# Recognition of BamE by a helical minibinder

The binder covers a surface of the outer membrane protein assembly factor BamE, from Candidatus Pelagibacteraceae, where a helix lies beside a group of strands and their loops. Exposed hydrophobic side chains sit there among charged residues and accessible backbone groups. The binder has 94 residues and three helices. All structures and binding effects described here are inferred by computation, not observed in experiments.

Target sequence: MNIFKKLTILMLIFFTTQCAYVDKEISKSQEKEKSILEQYLGKKSSSLKDRLGEPTNIIFNSPYKIYVYKKSQLIITCERRFYINPKKDIVEKFDSQNCINK

Starting binder: DIILIIILIILIIKIIKLIKQIIKLQKKQEEQEQEQDEQERKEQNREILRLVELLKLTIIPLVMVIALLFDDPDGVGELVKEVEEFLDELFSFQ

At the start, binder helix 1 runs past target I75, T77 and R81, while helix 2 spans target Y21 to Q30 and D95 to I100. The end of helix 3 and the tail meet the region around target L74. Each variant is made from the best design so far, called the reference, and compared with it.

## Variant 1

D1→N + L68→M + E89→K leaves predicted binding about the same, and the starting design remains the reference. In helix 2, M68 reaches target L7, whereas leucine had no stable partner. Binder position 1 stays free and position 89 only grazes the target, which may explain why its charge reversal is tolerated.

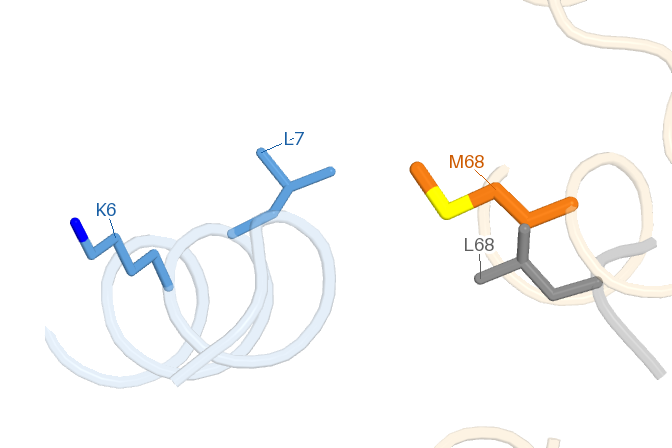
L68→M near target K6 and L7, with the old side chain gray, the new one orange and target residues blue. Throughout, dashed lines are the polar contacts of just the one model drawn; the text follows the consensus of the predictions, so the two can differ.

## Variant 2

L49→W + F91→E scores far below the reference and is dropped. Binder L49 in helix 2 lay among target I26, Q30, N98 and I100, and F91 in helix 3 rested on target L74. The variant cannot be placed reliably, so its contacts are unknown. Tryptophan may crowd the first site, and glutamate may bring an unpaired charge to the second.

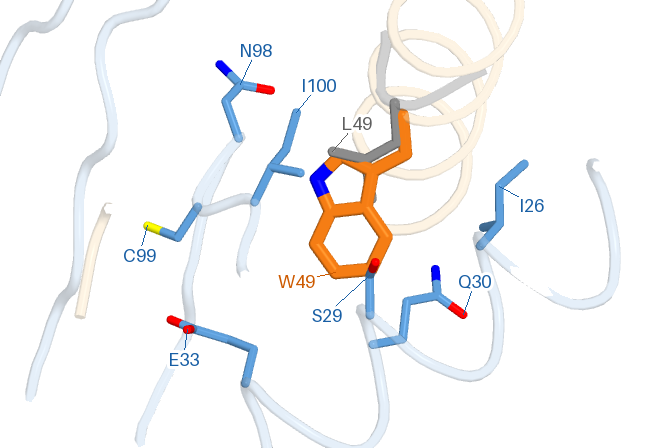
L49→W among target I26, Q30, N98 and I100.

## Variant 3

With D1→K + N45→P + R46→Q + L57→Y, computed binding goes down sharply, so the reference stands. In helix 2, P45 loses the hydrogen bond to the backbone of target N98, and proline may also distort the helix. Binder Q46 still bonds to target Q30 but loses the salt bridge to D23. These losses plausibly outweigh a new hydrogen bond from binder Y57 to target Y21. Binder K1 finds no partner.

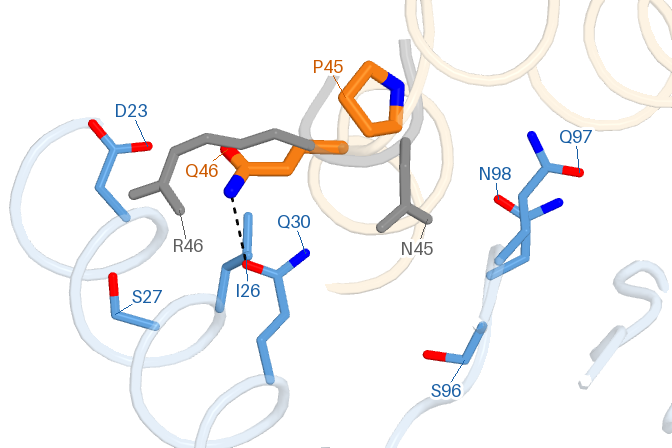
R46→Q and N45→P with target D23, Q30, Q97 and N98.

## Variant 4

L11→V + L55→V + F91→L is predicted to impair binding and is set aside. Binder L91 still meets target L74, and position 11 stays off the interface. The shorter V55 loses a faint contact with target I75, while binder I23 and V52 release target I75 and I76. Smaller side chains may loosen the bundle behind this patch, though no single swap can be blamed.

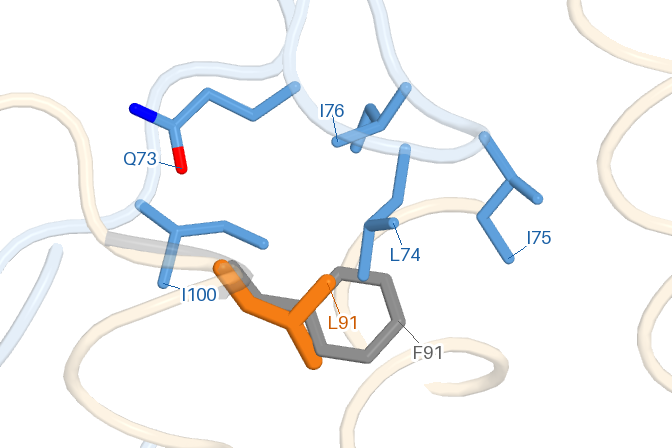
F91→L beside target Q73, L74 and I76.

## Variant 5

R50→K + D88→E + L90→A scores about level with the reference, which is retained. Binder K50 covers target V22 and I26 as arginine did, suggesting that the hydrocarbon stem does the work. In helix 3, A90 still touches target L74, and the longer E88 settles against target K102 without evident benefit.

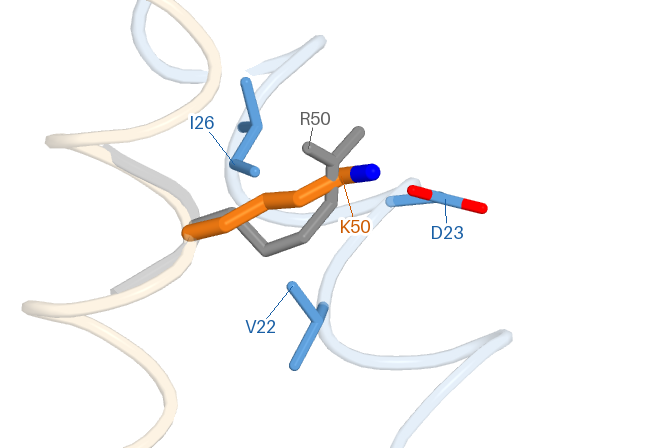
R50→K with target V22, D23 and I26.

## Variant 6

P61→Q + P73→E is predicted to bind more tightly and becomes the reference. Neither proline had a lasting contact with the target. Binder Q61 now lies against target F14, while E73 remains free. Elsewhere, binder I7 reaches target M11 and the L90 backbone bonds to target Q73, although some other packing is lost. Proline lacks a backbone amide hydrogen, so removing it from helices 2 and 3 may let them form more regularly.

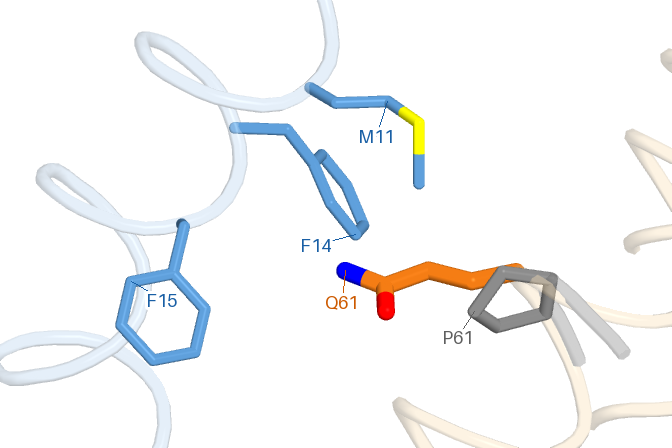
P61→Q near target M11, F14 and F15.

## Variant 7

The predicted effect of Q29→L + R41→L is strongly negative, and both swaps are discarded. Binder Q29 in helix 1 hydrogen-bonded to target N98, and R41 in helix 2 formed a salt bridge with target D95. Both leucines merely brush target Q97. This patch appears to need polar partners, which leucine cannot provide.

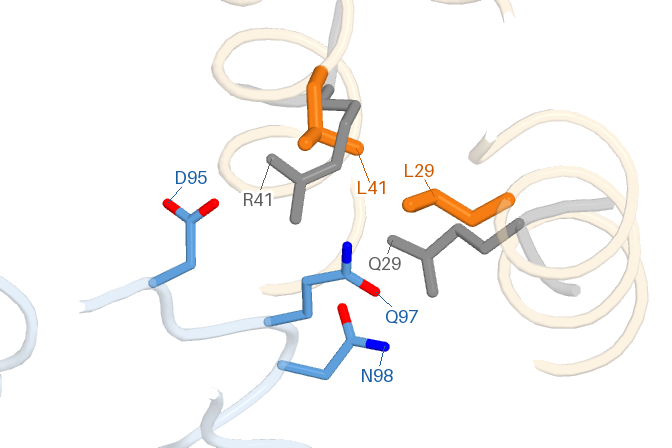
R41→L and Q29→L facing target D95, Q97 and N98.

## Variant 8

K17→M + V52→T + M64→A has little predicted effect and is not carried forward. Threonine resembles valine in shape, and binder T52 keeps the contacts with target I76 and I100. Farther along helix 2, position 64 trades target F14 for I13, while binder position 17 stays outside the interface.

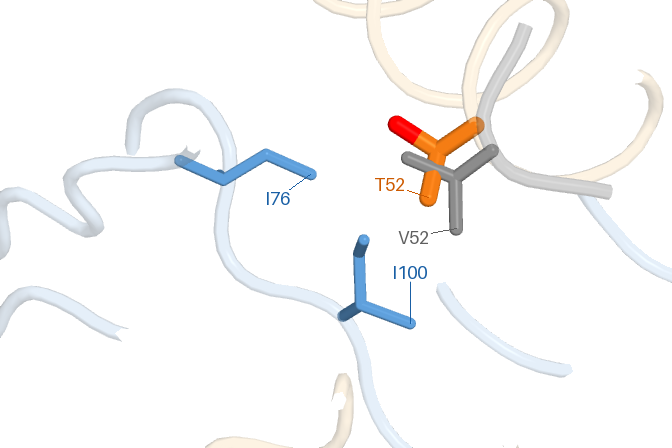
V52→T against target I76 and I100.

## Variant 9

E53→K + E84→K + F93→M is predicted to bind much more weakly, leaving the reference in place. Binder K53 turns a like-charge approach to target E25 into a salt bridge, and position 84 loses only a marginal contact. In the tail, M93 keeps the backbone hydrogen bond to target I100 but loses the ring's packing against S72, I76, C99 and I100. A poorly filled pocket is the likeliest cause, although that swap is not tested alone.

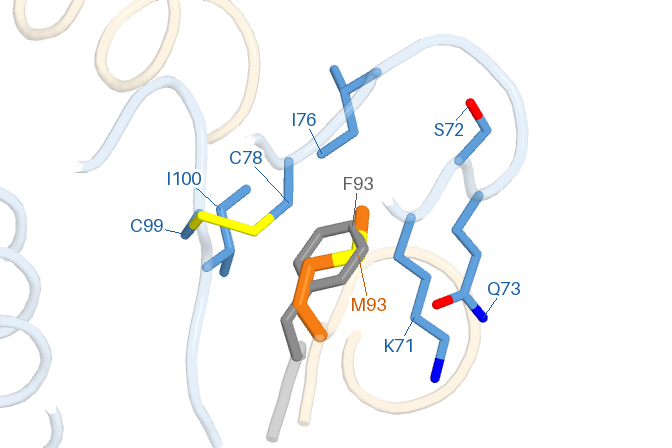
F93→M among target K71, Q73, I76, C78 and I100.

## Variant 10

R46→W + L49→V scores below the reference and is not kept. Binder W46 still covers target I26 but gives up the salt bridge to D23 and the hydrogen bond to Q30. The shorter binder V49 also loses target Q30. Both swaps thus reduce contact with the target helix, and either could contribute.

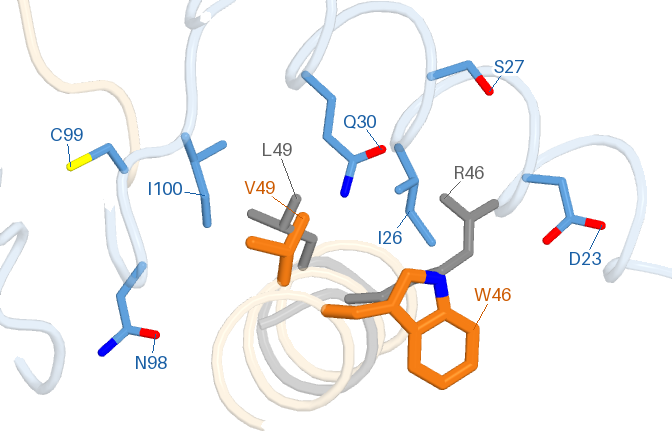
L49→V and R46→W with target D23, I26, Q30 and I100.

## Variant 11

Computed binding goes down steeply with I19→V + N45→H + L68→F, and the reference holds. Binder V19 withdraws from target I75, F68 loses target L7, and the start of helix 1 releases target F4 and M11. Binder H45 keeps the bond to the target N98 backbone and even adds packing. The scattered hydrophobic losses may contribute, but the contacts do not fully explain so large a decline.

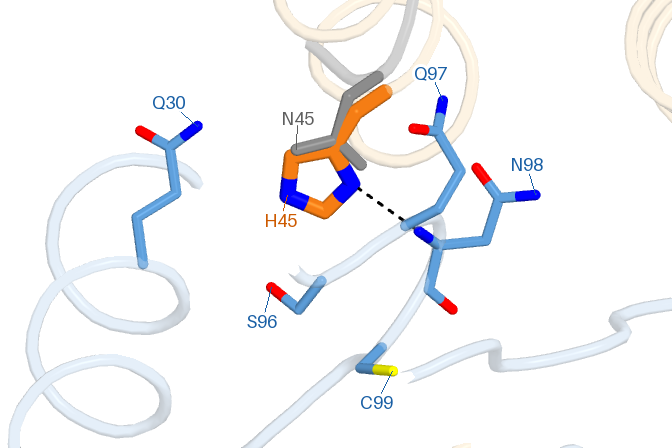
N45→H beside target Q30, Q97 and N98.

## Variant 12

I48→V + E53→I + Q94→N scores above the reference and replaces it. Binder E53 held a negative charge close to target E25. Isoleucine removes that charge, keeps the packing with target V22 and E25, and adds I26, a plausible source of the gain. Binder V48 still meets target N98, and the terminal residue exchanges a backbone hydrogen bond to target R80 for contact with I36. The separate contributions remain unresolved.

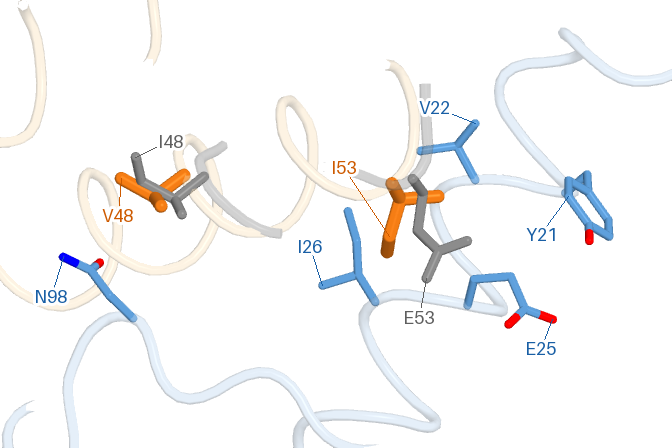
E53→I and I48→V with target V22, E25, I26 and N98.

## Variant 13

For Q29→H + E33→H + R50→M + M64→L, the predicted effect is negative, so none is adopted. Binder H29 loses target Q97 and the hydrogen bond to N98, and binder H33 loses the salt bridge to target R81. Binder M50 packs against target V22 and I26, and position 64 remains unengaged. The polar losses on helix 1 seem the most likely cause.

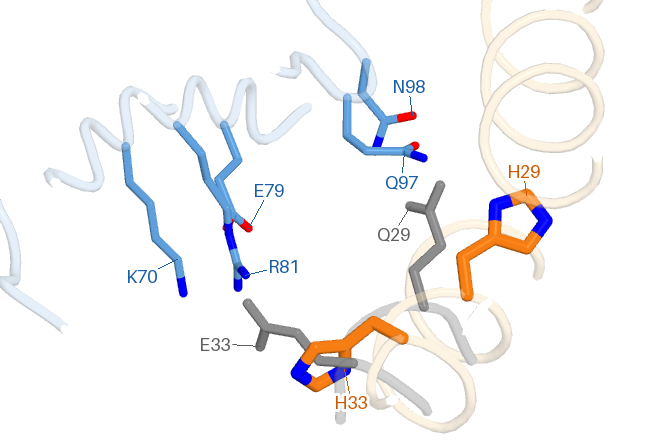
E33→H and Q29→H near target E79, R81, Q97 and N98.

## Variant 14

L68→Q + E89→K + F91→M leaves computed binding essentially unchanged, and the reference stays. Binder Q68 loses target I9, K89 loses the salt bridge to target K102, and M91 no longer rests on target L74 and I76. The contacts do not explain why this costs so little, but these sites appear to allow some variation.

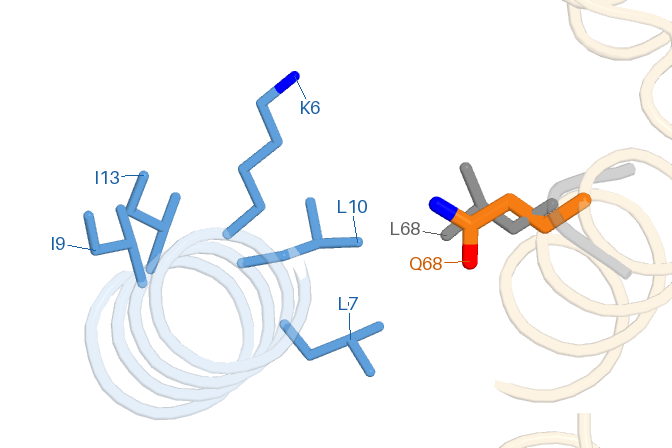
L68→Q near target L7, I9 and L10.

## Variant 15

L49→I + L54→E + M64→A + K81→A is predicted to improve binding, giving a new reference. Binder I49 keeps target I26, Q30 and I100, perhaps fitting them better with its different branching. Binder A64 gains target I13, while E54 only skims target V22 and A81 stays free. The contacts reveal no clear cause, especially as M64→A also appears in the neutral variant 8.

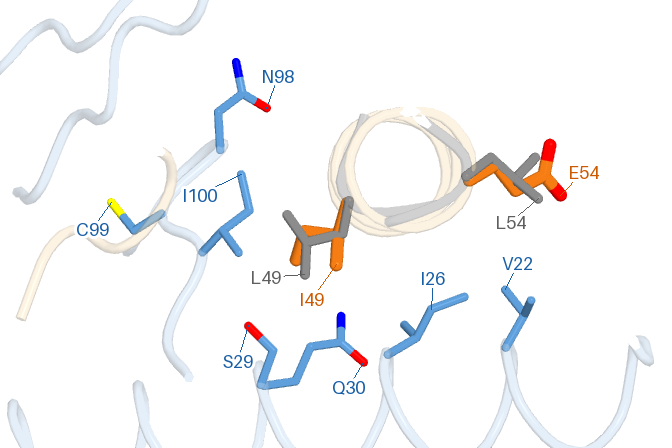
L49→I and L54→E with target V22, I26, Q30 and I100.

## Variant 16

I7→T + E33→K + E85→D scores on a par with the reference and is not taken up. Binder E33 paired with target R81 while lying near the acidic E79. Lysine instead pairs with target E79 while lying near the basic K70 and R81, so attraction and repulsion may balance either way. Binder positions 7 and 85 make little or no contact.

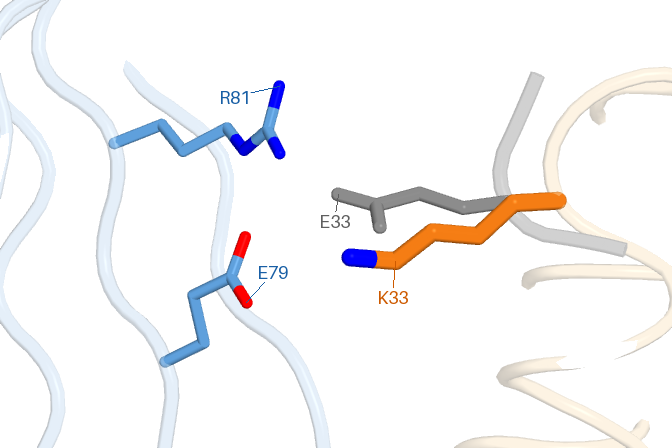
E33→K beside target E79 and R81.

## Variant 17

I53→F + A64→M is predicted to bind more weakly, and the reference is kept. Binder F53 adds target S29 and I100 to its contacts with E25 and I26, while M64 loses target I13. The ring may fit awkwardly despite its wider reach, or methionine may hinder the close approach of helix 2.

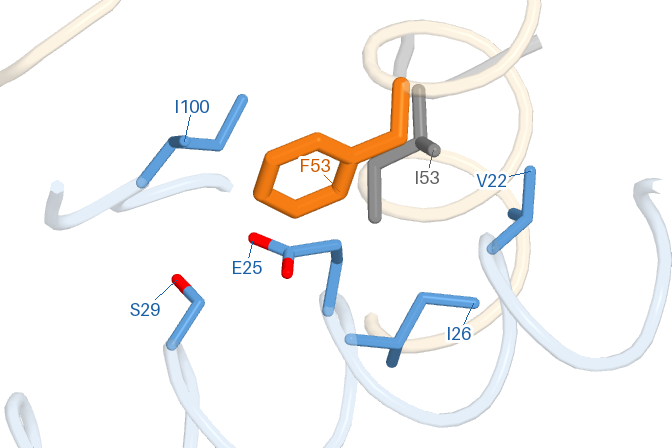
I53→F among target E25, I26, S29 and I100.

## The resulting design

Variant 15 is the best overall and scores far above the start, with an interface that is predicted confidently. It carries I48→V + L49→I + E53→I + L54→E + P61→Q + M64→A + P73→E + K81→A + Q94→N. Its modelled contacts extend to the target's N-terminal helix, where binder D1 and D71 form salt bridges with target K6, and binder D74 with target K5.

Final binder: DIILIIILIILIIKIIKLIKQIIKLQKKQEEQEQEQDEQERKEQNREVIRLVIELKLTIIQLVAVIALLFDDEDGVGELVAEVEEFLDELFSFN

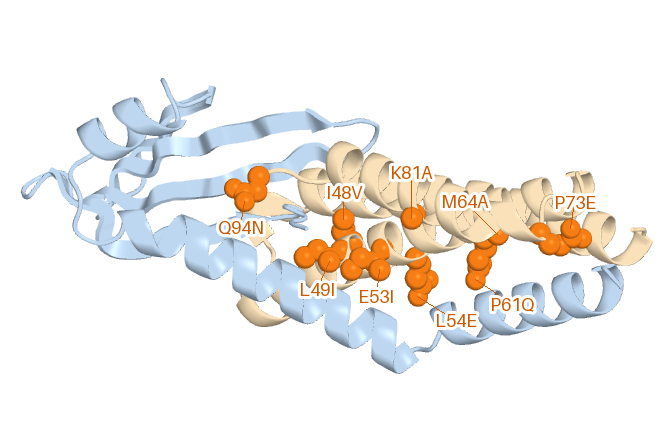
The final complex, with the target pale blue, the binder pale orange and side chains that differ from the start as orange spheres.

## What this target wants from a binder

The predictions favor a hydrophobic center bordered by specific polar contacts, although grouped swaps make each assignment an inference. Medium-sized branched side chains suit binder positions 49, 52 and 53, which together cover target I26, I76 and I100. The preferred designs also keep binder I19 and I22 against target I75, and the aromatic F93 in the pocket lined by target I76, C78 and I100.

Around this center, they favor arginines at binder positions 41 and 46, opposite target D95 and D23. They also retain the amides of binder Q26, Q29 and N45 for hydrogen bonds to target I75, T77 and N98. Binder position 33 accepts either charge, and positions 50, 68 and 89 allow some variety.

The predictions argue against prolines within the helices, large rings at binder positions 49 and 53, an acid facing target E25, loss of the ring at binder position 93, and hydrophobic replacements for the polar anchors.